Nanobody variants against the UPF0225 protein FPB0191_00948

The target was the UPF0225 protein FPB0191_00948 from Gammaproteobacteria: MKKNIDLCPCCSQQKYTECCQPYHLWQKNAPTAEKLMRSRYSAYALRNVEYLIKTWHPKTLPRKLAEEISEAKWIDLTIHKSWDSQEQNEAFVEFTARFRNTSGKAQKMHEISRFIKQGDHWFYVDGIIE

The starting nanobody, numbered sequentially along the chain, was: EVQLVESGGGLVQPGGSLTLSCAASGFTFSDYLMAWYRQAPGKKRELVAYIALLGDKIYMKSVKGRFTISRDNAKNSVYLQMNSLRAEDTAVYYCAATRPVYILAYWGQGTLVTVSS

Predicted structure:
Amino acid sequence: MKKNIDLCPCCSQQKYTECCQPYHLWQKNAPTAEKLMRSRYSAYALRNVEYLIKTWHPKTLPRKLAEEISEAKWIDLTIHKSWDSQEQNEAFVEFTARFRNTSGKAQKMHEISRFIKQGDHWFYVDGIIE
Amino acid sequence: EVQLVESGGGLVQPGGSLTLSCAASGFTFSDYLMAWYRQAPGKKRELVAYIALLGDKIYMKSVKGRFTISRDNAKNSVYLQMNSLRAEDTAVYYCAATRPVYILAYWGQGTLVTVSS
């Protein structure tokens, strides 16, 4: 069986060129927090640090992101839910992602990520990892 | 070595108040999001509140208006002020520290809060 390398890393089962690549090429803005979260996951998987920096809220952006970013090999993404907070233009996305680090064992992370919309742009603000 | 040590748990009457504290060491405290979780008997651990790096305070609906999270970066400590306590707040409360880029969280051992007559 040949692996289909054209599929988007975000596990949408769409081609990368039709899923996250337009966001990574700045051809359009992610229209929802969930879409932004998917595009940022793909950016982690492809190590697109510029996209991560530009979609990170400037007040919460880690100063040394390139140095601190995990070397994990991302396996898959499962989005469990997304919801709006009581405040306007704030949303949350809950997901599980699997990854391998240098030990080679598959591991899971679970995060509730917070996003804020300013103008026509969603930004990642922070998240709580279990 | 990273350590998170919770204190302040105990037995309290419904409607009462408690302050939980968590002292942190072994990492640069100001770089981490700090959170409180709780786990009631037979239930999954759930997020209660977190305080972001710039001071934003996020609460679950069940505690908003009753609980207040705060941090003191000079003392490497995070606090949870719990007011108007109810029986359903009975749980082991855990302090946690996280940074998204590490894909890991540090956890304390927990402190028991029991709300009963």

Whether a mutation strengthened or weakened binding was predicted by computation, as was every structure, and none of it was checked by measurement.

In trial 1, T98N+L104T in the binder's CDR3 was predicted to boost binding greatly. T98 had only rested against target I128, whereas N98 lay against both I128 and I129 and hydrogen-bonded to the target backbone at G127 and I129. An amide suits an exposed strand because it can both donate and accept hydrogen bonds. Binder position 104 just grazed target I129 before and after, although the two mutations were not tested separately. This variant became the template, the design on which further mutations were made.

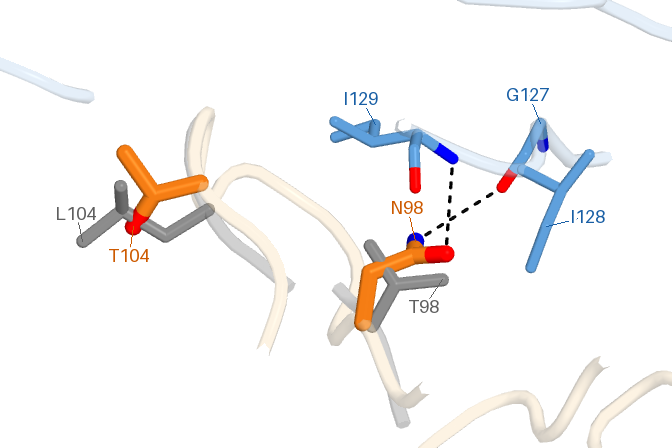
T98N+L104T beside target G127, I128 and I129, with old side chains in gray, new ones in orange and target residues in blue. The close-ups each come from a single predicted structure, whose polar contacts are dashed; the text goes by what most predictions agree on, which may be fewer bonds.

In trial 2, modelled binding after D56N in CDR2 moved sharply downward relative to the template. Binder D56 had formed a salt bridge with target R114, and the variant could not be placed reliably on the target. Asparagine keeps roughly the shape of aspartate, so the missing negative charge was the likely cause.

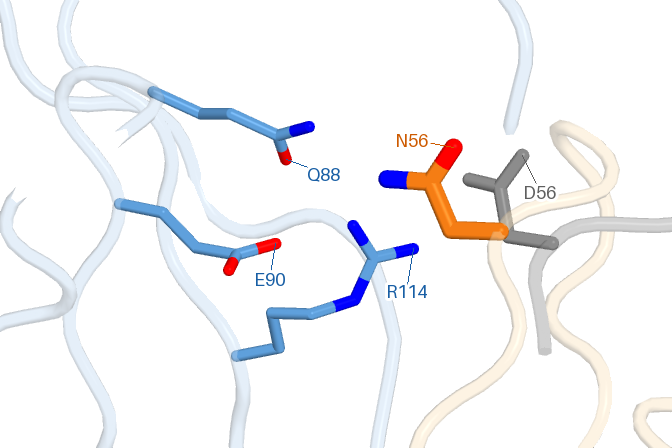
D56N with target Q88, E90 and R114.

For trial 3, the prediction placed L33V in CDR1 far below the template. Binder L33 had leaned on target D126, and with valine no dependable complex emerged. The shorter side chain may have been unable to reach that strand.

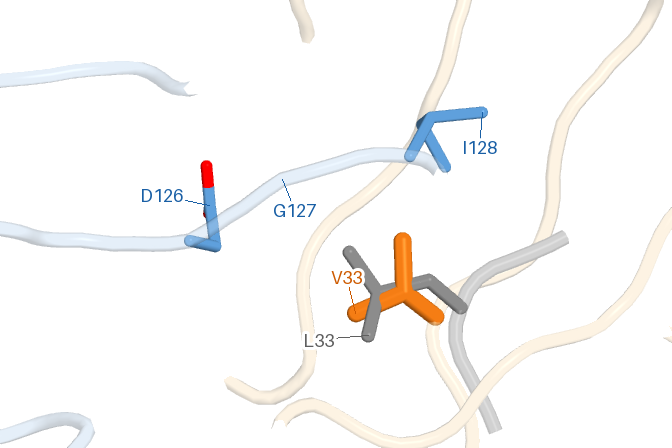
L33V with target D126, G127 and I128.

In trial 4, the computed effect of V101L in CDR3 on binding was strongly negative. Binder V101 had nestled among target P62, L65, E68 and I69, while the leucine variant had no convincing binding mode. Leucine is also hydrophobic, so its extra length or different branching was probably the trouble.

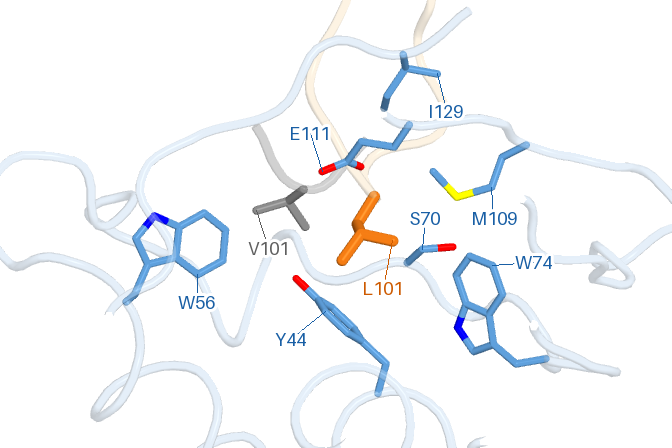
The V101L variant laid onto the earlier design's pose, with target residues including W56, S70, W74 and M109.

In trial 5, F29S+I103L reduced predicted binding. Binder position 29 in CDR1 made no consistent target contact in either form. In CDR3, L103 kept isoleucine's contacts with target W74, F99 and M109 and added S70. Elsewhere, binder L33 and L53 gained contacts, but binder A35 left target I128, binder L47 left target I112, and the salt bridge from binder R45 to target E130 broke. Either a changed fit at 103 or a loss of internal support for CDR1 could have been responsible.

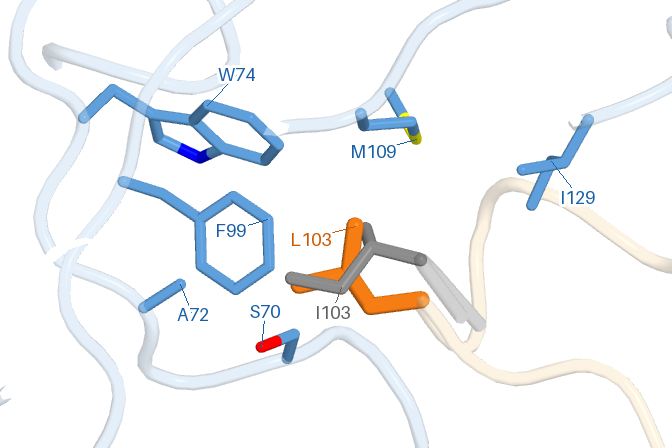
I103L with target S70, W74, F99 and M109.

In trial 6, per the model, V101G moved binding downward. Of valine's contacts with target P62, L65, E68 and I69, only a glancing touch on E68 remained. Glycine presumably left this patch unfilled and may also have loosened the loop.

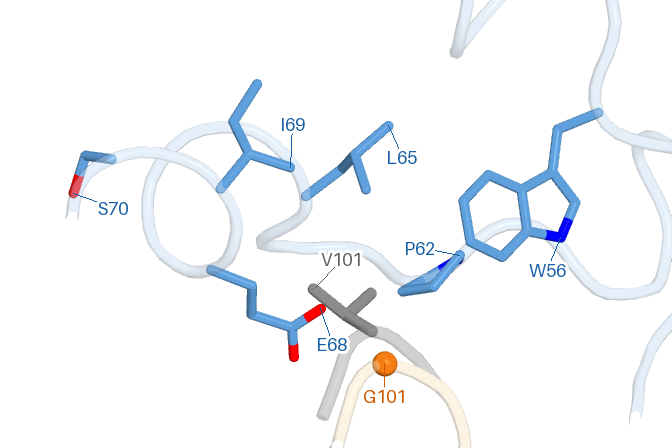
V101G with target P62, L65, E68 and I69.

In trial 7, Y50L in CDR2 ranked far below the template in predicted binding. Binder Y50 had lain across target D126 and I128 and hydrogen-bonded to D126. The variant gave no trustworthy bound structure, plausibly because leucine offers neither the flat ring nor the hydroxyl.

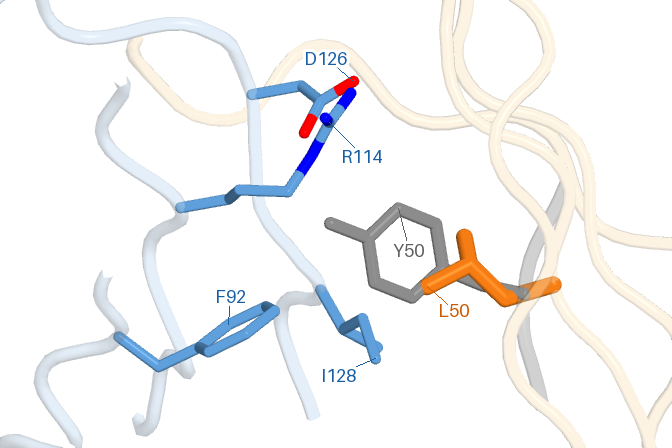
Y50L with target F92, R114, D126 and I128.

In trial 8, the expected effect of N98M on binding was strongly negative. Methionine still sat against target I128 and I129, but the hydrogen bonds to the target backbone were gone. Binder A35, R45 and L47 lost the same contacts as in trial 5, while binder L33, L54 and Y102 gained others. This suggested that position 98 needed a polar group to pair with the strand, and that packing alone was not enough.

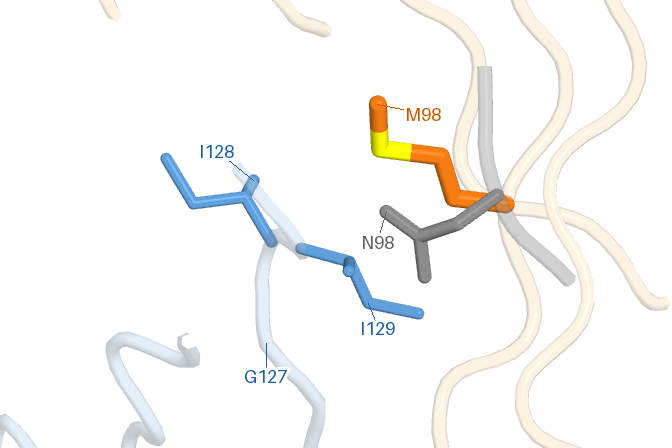
N98M with target G127, I128 and I129.

In trial 9, Y50N+D56Y was predicted to reduce binding severely. It removed both the ring lying on target D126 and I128 and the charge paired with target R114, and no credible complex was found. Each binder position had already proved sensitive alone, and a tyrosine at 56 evidently did not replace the one lost at 50.

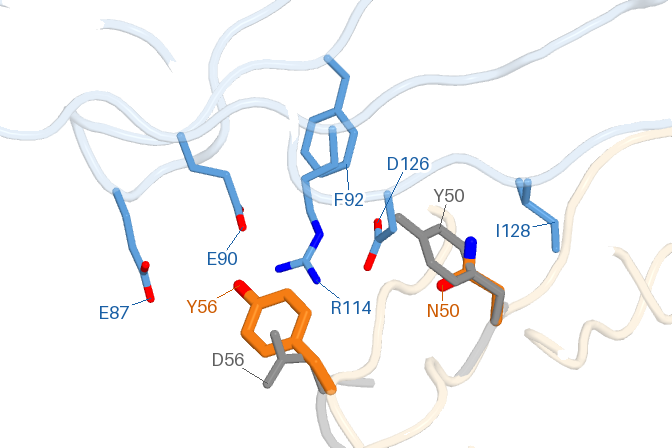
The Y50N+D56Y variant laid onto the earlier design's pose, with target F92, R114, D126 and I128.

In trial 10, computed binding after A52G+A105P fell relative to the template. Binder position 52 in CDR2 still only brushed target R114 and D126, and position 105 in CDR3 still rested on target I129, so the local contacts did not explain the drop. The wider interface shifted as in trial 5. Glycine frees a backbone and proline restricts it, so either might have altered a loop's shape.

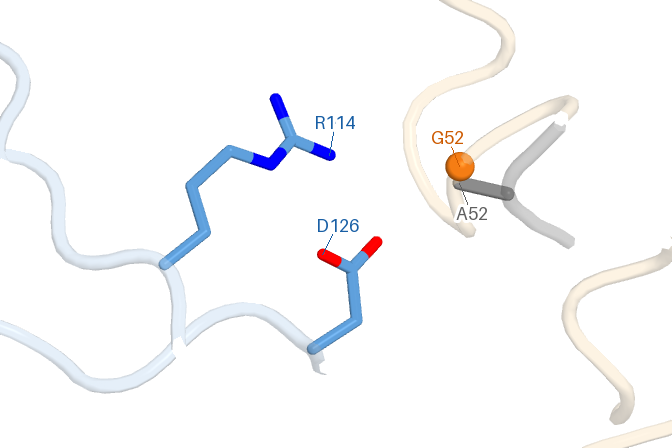
A52G with target R114 and D126.

For trial 11, the prediction placed R99H in CDR3 above the template. Binder R99 had made a salt bridge with target E68, which histidine hardly reached. Target I128 gained a contact with binder L33 and lost one with binder L47, and binder N98 lost its hydrogen bond to target G127. These changes did not account for the improvement, but the salt bridge was apparently dispensable. R99H joined T98N+L104T in the template.

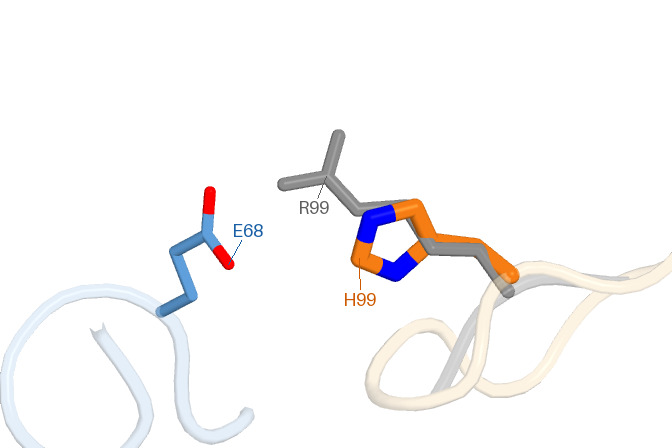
R99H with target E68.

In trial 12, the modelled effect of I103F on binding was negative. Phenylalanine kept the contacts with target W74 and M109 and reached Y44, S70 and I129, but lost F99. Touching more residues did not help, perhaps because the rigid ring fitted this hydrophobic patch less snugly than isoleucine.

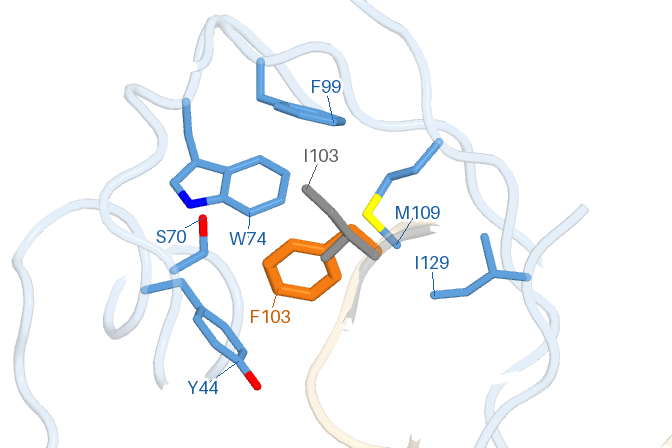
I103F with target Y44, S70, W74, F99, M109 and I129.

In trial 13, A52N boosted predicted binding. Alanine had scarcely met target R114 and D126, whereas asparagine formed a hydrogen bond to D126. Giving that acidic residue another polar partner was the likely benefit. Binder Y102 also settled against target E68, and binder D56 stopped packing against target R114 while keeping the salt bridge. A52N was carried into the template.

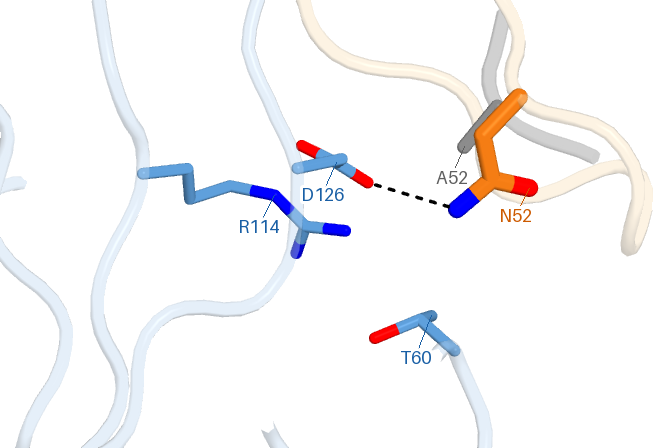
A52N with target T60, R114 and D126.

In trial 14, per the model, binding after V101T moved neither clearly up nor down. Threonine stayed against target P62 and E68, gave up L65 and gained a hydrogen bond to E68. Binder Y50 lost a hydrogen bond to target R114, and binder Y102 drew away from target E68. Threonine has nearly the shape of valine, so alongside the leucine and glycine results, size and branching seemed to matter more than polarity. The template kept V101.

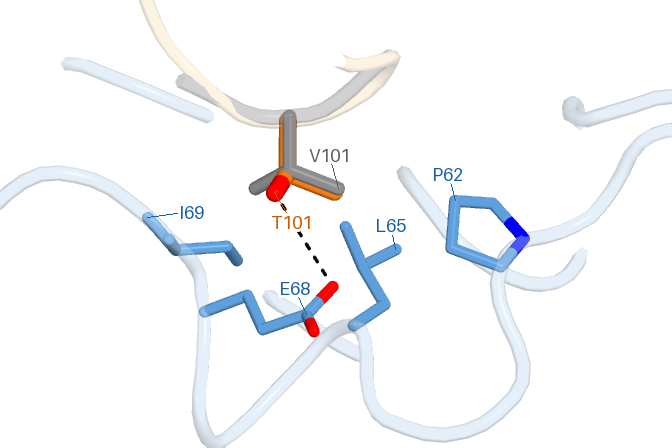
V101T with target P62, L65, E68 and I69.

In trial 15, N52S+L54F in CDR2 came out below the template in computed binding. Serine lost the hydrogen bond to target D126, while phenylalanine kept leucine's contact with target K59 and added T60. Binder D56 also ended up near target D126, bringing like charges together. The lost bond and that repulsion may have outweighed the added packing, though neither mutation was tried alone.

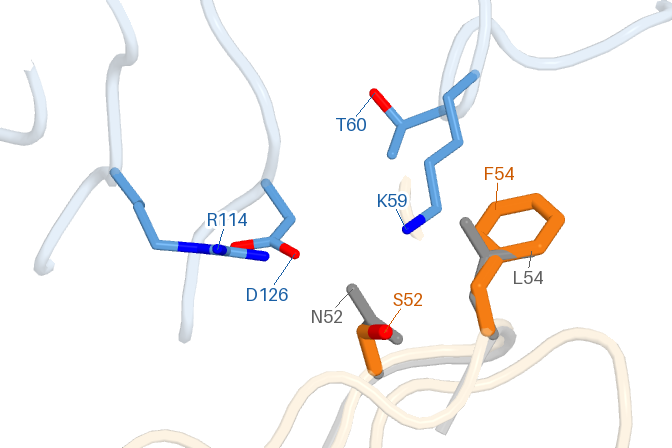
N52S+L54F with target K59, T60, R114 and D126.

The best design overall came from trial 13 and carried A52N+T98N+R99H+L104T. Its interface was modelled with confidence, and it was predicted to bind far better than the start: EVQLVESGGGLVQPGGSLTLSCAASGFTFSDYLMAWYRQAPGKKRELVAYINLLGDKIYMKSVKGRFTISRDNAKNSVYLQMNSLRAEDTAVYYCAANHPVYITAYWGQGTLVTVSS

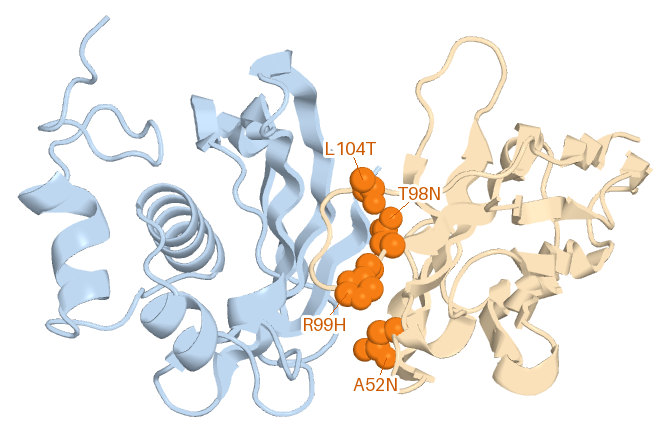
The whole final complex, with the target in pale blue, the binder in pale orange and the side chains that differ from the start as orange spheres.

Overall, the predictions favored a binder that met the target's D126 to E130 stretch with both hydrogen bonds and packing. That meant asparagine at binder position 98 for the strand backbone, and asparagine at 52 and tyrosine at 50 for target D126, with leucine at binder position 33 covering target D126 and I128. Next to these, they favored a negative charge at binder position 56 facing target R114. Binder A35 and Y37 also covered target I128, and binder R45 paired with target E130, though those positions were never varied.

At the hydrophobic patches, the predictions favored a matching shape: valine or threonine at binder position 101 against target P62 and E68, and isoleucine at binder position 103 against target W74, F99 and M109. They also preferred histidine to arginine at binder position 99, despite the lost salt bridge. The binder changes they argued against were neutralizing D56, shortening L33, removing the Y50 ring, replacing the N98 amide with methionine, putting leucine or glycine at 101, and enlarging I103 to phenylalanine.